Scientist: The target is a bacterial HicA family toxin from a type II toxin-antitoxin system: MVPNTKHGLKKLETLAKELGYTVRYEKGNFQSGYCLVESRKVAIINKFFDTEARVTCLLDILSQYRTPEAEPQLSPPSEKLWEKLKPFLGIRDPEEE

The starting antibody Fv, numbered sequentially along each chain, is: VH: QVQLQESGPGLVKPSETLSLTCTVSGFSVSDYDWHWVRQAPGKGLEWLGVIEKDGEKDYNTPFTSRLTISVDTSKNQFSLKLSSVTAADTAVYYCARIGQSPLDHWGQGTLVTVSS VL: EIVLTQSPDFQSVTPKEKVTITCRASQSVFLGLHWYQQKPDQSPKLLIKHAFTLESGIPSRFSGSGSGTDFTLTINSLEAEDAATYYCQQLVYDPSTFGQGTKLEIK

Structure prediction before any mutation:
């Protein structure tokens, strides 16, 4: 399970960076609370969001991840987290379709 | 085959500590995430908490000050302690495992009655 | 905390009919919604994991669908042994939560 804590948020931010996302926190009126340029993997989250809202945004961003043919190598903590998230985010490896 | 069995006192006095043990056979307690779930008579399921295989713990919000979940690897057991019990804590208590599937193995459950 | 609301609370059903049970989450749980069956005086049993994946050993008359906030458990041709209480559970957000349950009885 994903804890709605500062430590949980930090783990998700680290995972996102390892998957190739640039995550920024900026002022703005984003309709979904964040802006995602998926082709460049740039994610901008409303900087005034609390921890729980930021966690929700990051999970929604990660749910849009498309596994590339050349998968990035993840650190052990991020690999453990990513394997827990994939089933409920609906992420499939290219070879498993 | 994996078996989970709850054990402990069936009657606990108000204000005292409810203490239960789940004995695991067929697998090592160190390899899985272990959950406690309870069900008041005639009511629905209530998730209490988890101890993960890496030792991380999460407790349901109403229980964070009263609940302790722990593992004893030498006995292949995990346990629950719930302090300061009231009649509202009367329930059937289940231990359960997350393996390759969520909550894929459950104990048979044990009724604990909180009464003076 | 994520509230899961099941519908209906009770349903009296005829064998061989199709039964539909819904679960609505107070916010998106993605595909992290699971279904359990509990027969009288028995422990819960996992039926469907990750919204739509049938657990090994569960009859194919059971199926699940949905994502996000709206989920459905379907029993395609009800059998007498399916009389039980059914629960949905989310395992995405801490704390994990269950729906209030749906009791199915045979007419």

Colleague: Nothing here is measured; structures and outcomes alike are computed predictions.

Scientist: What would you anticipate from light G32F, Y93Q and S96V together?

Colleague: A decline in predicted binding. In the reference, the best design so far, light G32 grazes target F88, light Y93 rests on target L59, and light S96 meets target M1. The candidate has no reliable modelled pose, so contacts cannot single out a cause.

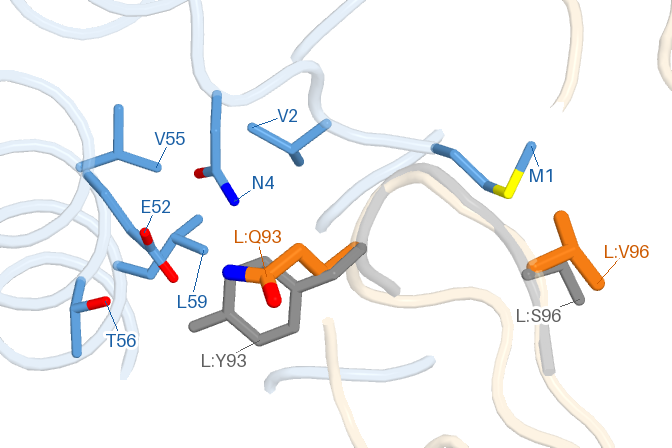
Light Y93Q and S96V overlaid on the reference pose near target M1, V2 and L59, with old side chains gray, new ones orange and target residues blue. Throughout, dashed lines are the polar contacts of just the one model drawn; the description keeps to bonds found in a majority of the models.

Scientist: Would light F30L, D94E and S96F be worth keeping?

Colleague: No, predicted binding declines. Light F30 normally covers target L59, D60, S63, F88 and L89, while light D94 and S96 hold target V2 and M1. The candidate cannot be placed confidently, leaving its contacts unknown.

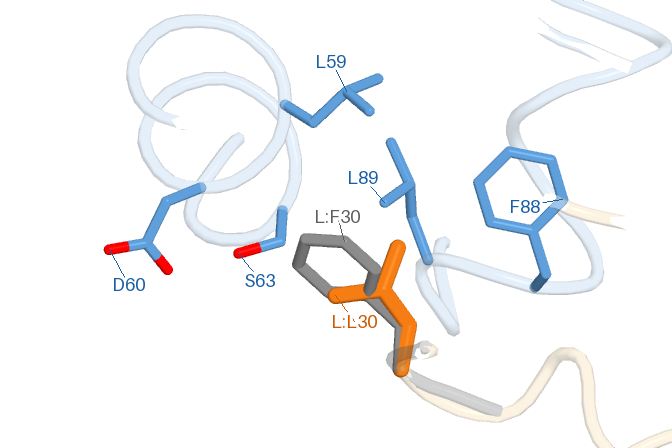
Light F30L overlaid on the reference pose near target L59, F88 and L89.

Scientist: Should I worry about heavy D54G with light G32K and D94S?

Colleague: Yes, binding is predicted to worsen. Glycine cannot make heavy D54's salt bridge to target K80, and lysine might crowd target F88. With no dependable pose, the fate of light 94's backbone hydrogen bond to target V2 is unclear.

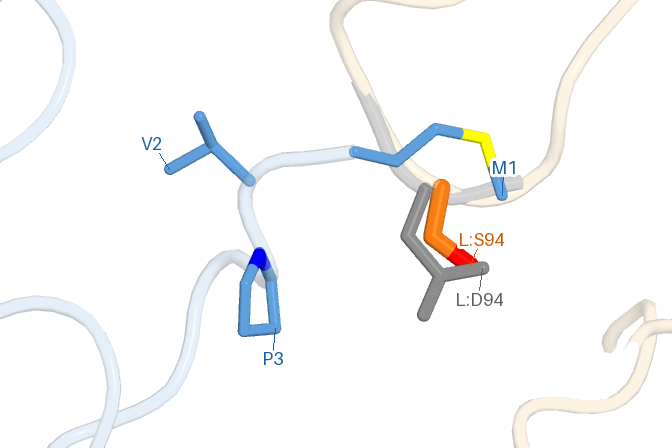
Light D94S overlaid on the reference pose beside target M1, V2 and P3.

Scientist: Is light F30L alone neutral?

Colleague: No, it is predicted to be detrimental. The pose is uncertain, but the smaller leucine probably cannot replace the ring's broad cover of target L59, F88 and L89.

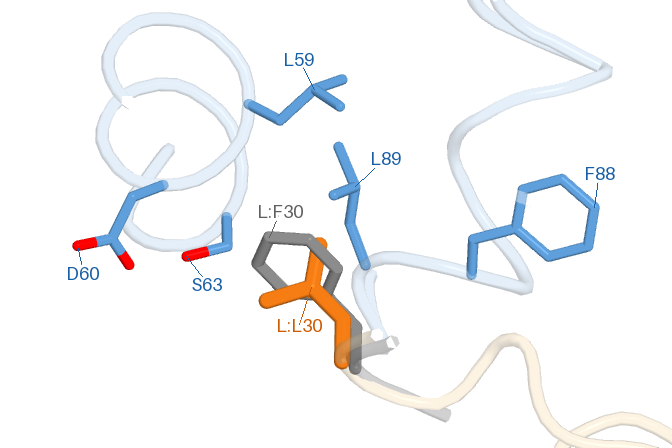
Light F30L with target L59, D60, S63, F88 and L89.

Scientist: What do you expect from light D94A?

Colleague: Better predicted binding, making this the reference. The hydrogen bond to target V2 persists because it joins backbone to backbone. The contacts don't explain the gain, though alanine may avoid the cost of drawing a charge partly out of water.

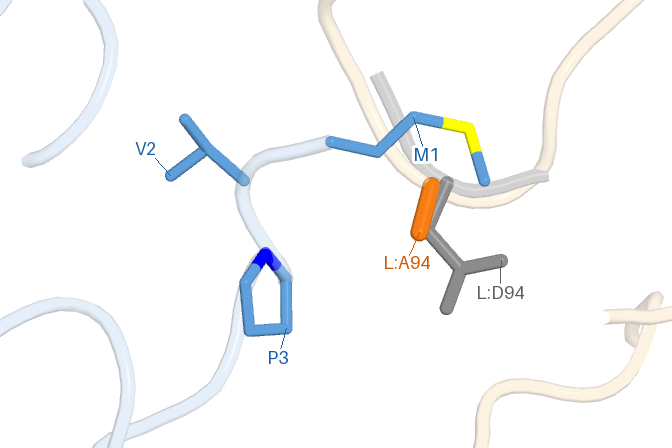
Light D94A beside target M1, V2 and P3.

Scientist: Would you keep heavy S101R with light V92L and Y93F?

Colleague: Yes, modelled binding improves greatly, and all three carry forward. Light L92 retains the backbone bond to target V2 and the packing against target F88. Light F93, lacking tyrosine's hydroxyl, adds target V2 to its contacts with N4 and L59, plausibly suiting a mostly nonpolar patch. Heavy 101 has no stable contact before or after.

Around target M1, heavy E52 gains a hydrogen bond to the backbone, and light A94 packs in place of light S96. Light F30 leaves target S63. No single substitution can take the credit.

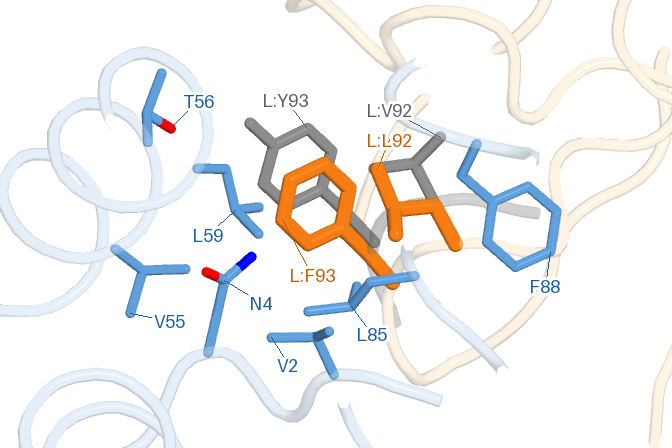
Light Y93F and V92L among target V2, N4, L59 and F88.

Scientist: Should heavy W34N concern me?

Colleague: Yes, binding is expected to weaken. Neither residue steadily touches the target, so contacts offer no explanation. The tryptophan may support neighbouring loops in this reference.

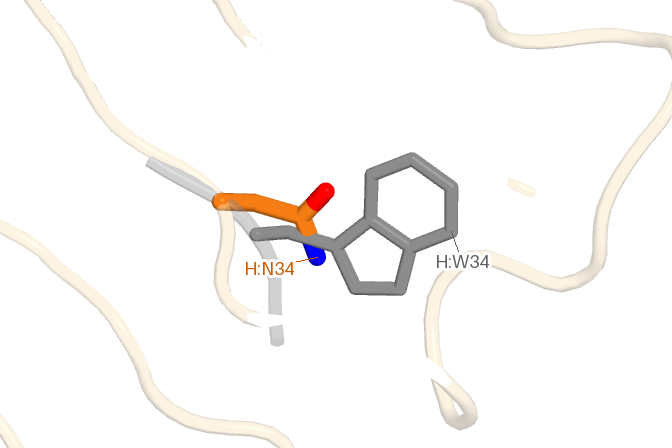
Heavy W34N, with no target residue close enough to draw.

Scientist: Is heavy P102A a neutral substitution?

Colleague: Yes, predicted binding is about the same, and the reference stays. Neither proline nor alanine at this CDR-H3 position holds a target contact.

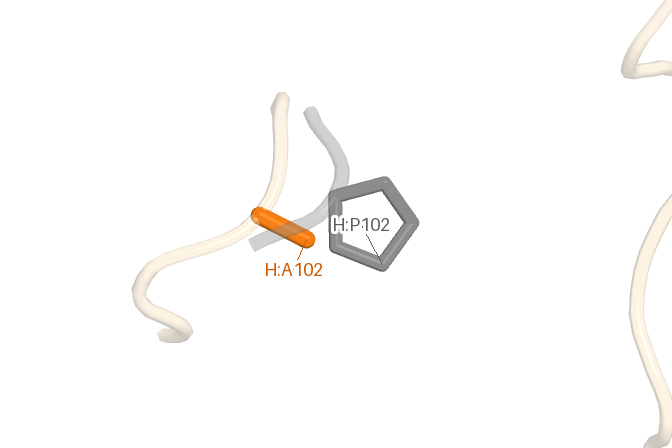
Heavy P102A, with no target residue within drawing range.

Scientist: What would heavy D58Y with light F30G and F93H do?

Colleague: Predicted binding falls sharply. Light G30 gives up target L59, D60 and L89 and only brushes F88. Light H93 trades packing on target V2, N4 and L59 for a hydrogen bond to N4. Heavy 58 goes from grazing target M1 to packing on P3, and light L92 reaches target L59, but these gains apparently cannot replace both phenyl rings.

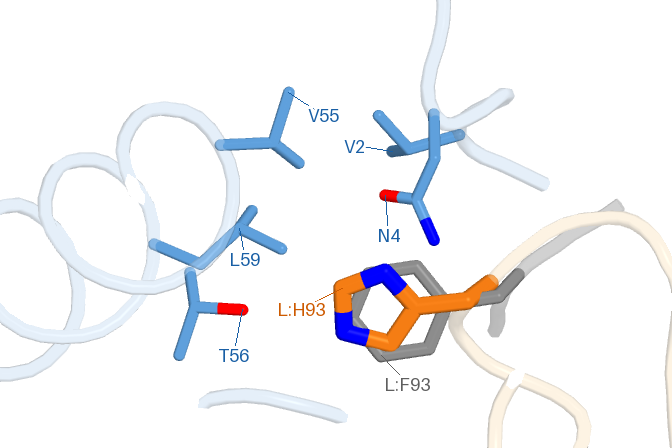
Light F93H near target V2, N4, V55 and L59.

Scientist: Are heavy D33S with light L31R and F93I worth adopting?

Colleague: No, computed binding is far worse. Heavy 33 loses its salt bridge to target K84, and light I93 keeps target N4 and L59 but misses V2. Light R31 preserves the backbone bond and packing with target F88 and adds G90, so the other two look likelier causes.

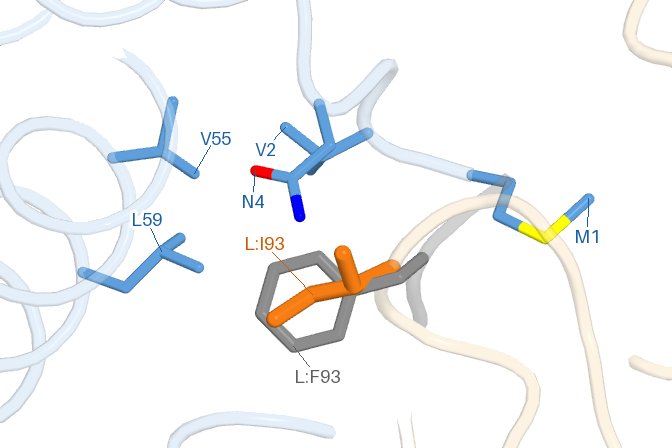
Light F93I near target V2, N4, V55 and L59.

Scientist: Should I be uneasy about heavy D54T with light G32A and F93Y?

Colleague: Yes, a large loss is predicted. Threonine removes a charge that pairs with target K80, alanine adds bulk beside target F88, and tyrosine returns a hydroxyl near target V2 and L59. No trustworthy pose emerges to separate these possibilities.

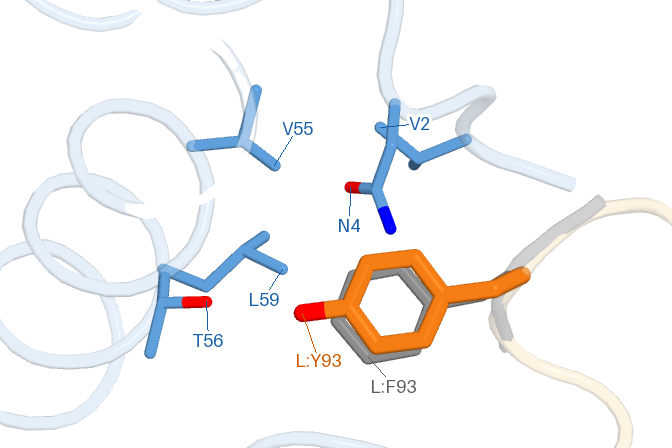
Light F93Y with target V2, N4, T56 and L59.

Scientist: Is the combination of heavy W34N, I98E and P102A neutral?

Colleague: No, it is predicted to be beneficial and becomes the reference. Heavy 34 and 102 still lack steady contacts, while heavy 98 now just reaches target K84. Heavy E56 gains a salt bridge to target K80, and heavy R101 hydrogen-bonds to target K84's backbone despite their like charges. Heavy E52 and light A94 release target M1.

Since heavy W34N alone ranks worse and P102A is neutral, an acid near the lysine may help, or the substitutions may depend on each other.

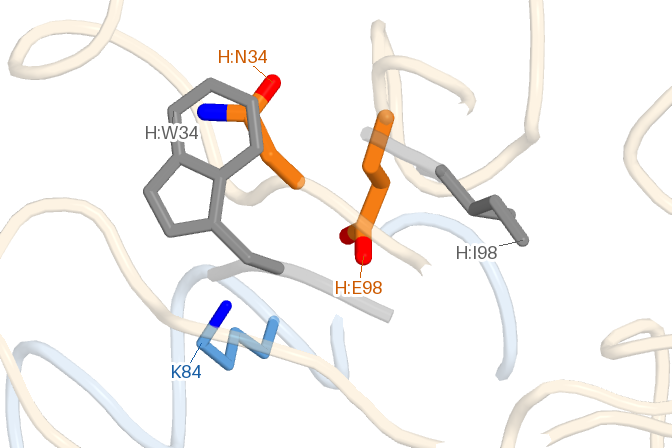
Heavy I98E and W34N with target K84.

Scientist: What do you anticipate for heavy D33L, D58P and R101Q?

Colleague: A steep decline in predicted binding. Heavy L33 cannot form the salt bridge to target K84, and heavy E52, D54 and E56 all lose theirs to target K80. Heavy Q101 keeps arginine's hydrogen bond and packing, and heavy P58 settles against target M1, so the lost charge pairs seem the likeliest reason.

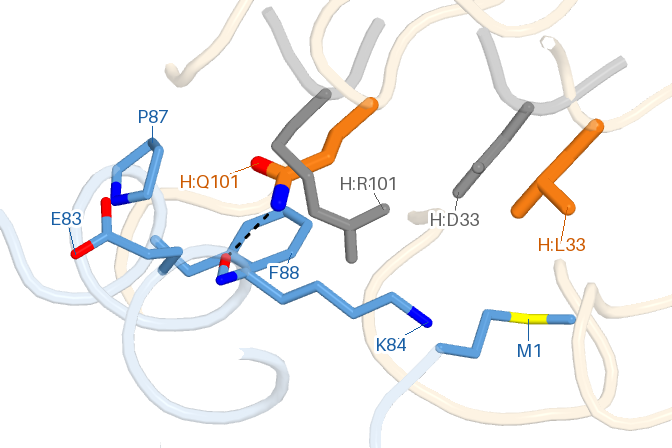
Heavy R101Q and D33L near target K84, P87 and F88.

Scientist: Would heavy D33G and D54S with light H50Y merit keeping?

Colleague: No, modelled binding is much weaker. Light Y50 lies against target P87 and F88 as histidine does, but heavy 33 and 54 lose their bridges to target K84 and K80. Heavy E52 and E56 also release target K80, and light H34 leaves target F88. This again suggests the acids matter as a cluster.

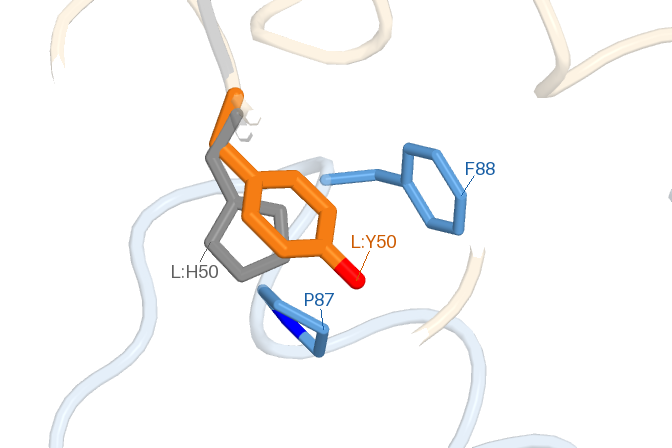
Light H50Y beside target P87 and F88.

Scientist: Need I worry about light F30L, G32A and F93V?

Colleague: Yes, binding is predicted to worsen greatly. Light L30 keeps target L59 and gains S63 but loses D60 and L89. Light V93 retains only target N4, dropping V2, V55 and L59. Light 32 now packs against target F88, while light L91 loses that contact. The smaller side chains at light 30 and 93 probably leave the target helix poorly covered.

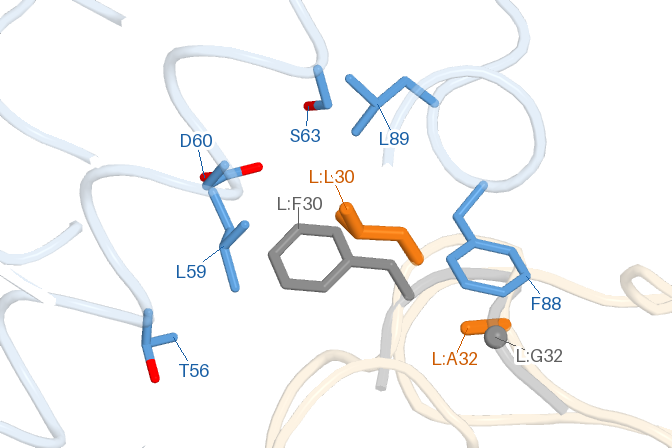
Light F30L and G32A near target L59, S63, F88 and L89.

Scientist: Is heavy R101D with light L31M and H34V neutral?

Colleague: No, predicted binding declines. Light M31 preserves leucine's contacts, but light V34 no longer reaches target F88. Heavy D101 swaps the bond to target K84's backbone for a salt bridge, and heavy E98 gains one too. Heavy D33 and E52 lose theirs to that lysine, and heavy E56 loses target K80. The added acid may simply compete for an occupied partner.

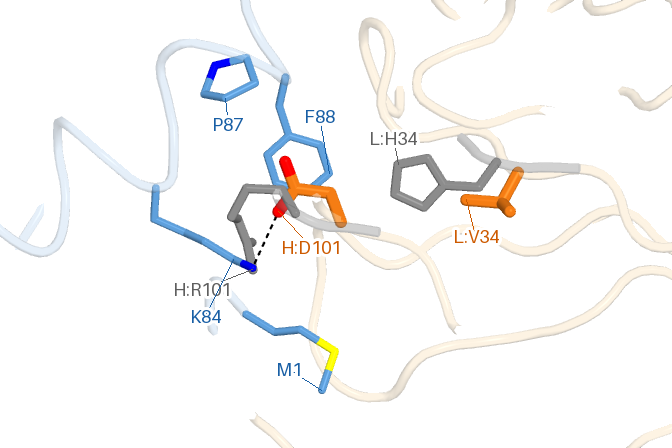
Heavy R101D and light H34V near target K84, P87 and F88.

Scientist: Which candidate ranks highest overall?

Colleague: The one carrying heavy W34N, I98E, S101R and P102A with light V92L, Y93F and D94A. Its modelled interface is confident, and it is predicted to bind far better than the start: VH: QVQLQESGPGLVKPSETLSLTCTVSGFSVSDYDNHWVRQAPGKGLEWLGVIEKDGEKDYNTPFTSRLTISVDTSKNQFSLKLSSVTAADTAVYYCAREGQRALDHWGQGTLVTVSS VL: EIVLTQSPDFQSVTPKEKVTITCRASQSVFLGLHWYQQKPDQSPKLLIKHAFTLESGIPSRFSGSGSGTDFTLTINSLEAEDAATYYCQQLLFAPSTFGQGTKLEIK

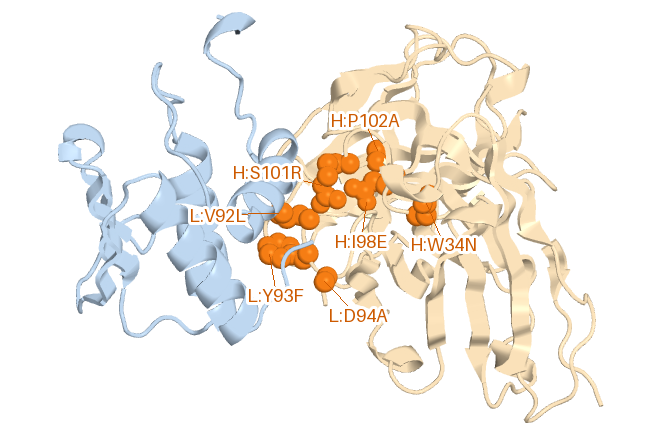
The final complex, with the target pale blue, the binder pale orange and side chains that differ from the start as orange spheres.

Scientist: What does this target want from a binder?

Colleague: The predictions favor phenylalanines at light 30 and 93 around target L59, with light L31, H34, H50, L91 and L92 surrounding target F88. Backbone hydrogen bonds join light 31 to target F88, and light 92 and 94 to target V2, with alanine preferred over aspartate at light 94. They also favor acids at heavy 33, 52, 54 and 56 facing target K80 and K84, with heavy R101 lying against target K84 and F88.

They discourage shrinking either phenylalanine, stripping those acids or enlarging light G32, although among these only light F30L is assessed alone.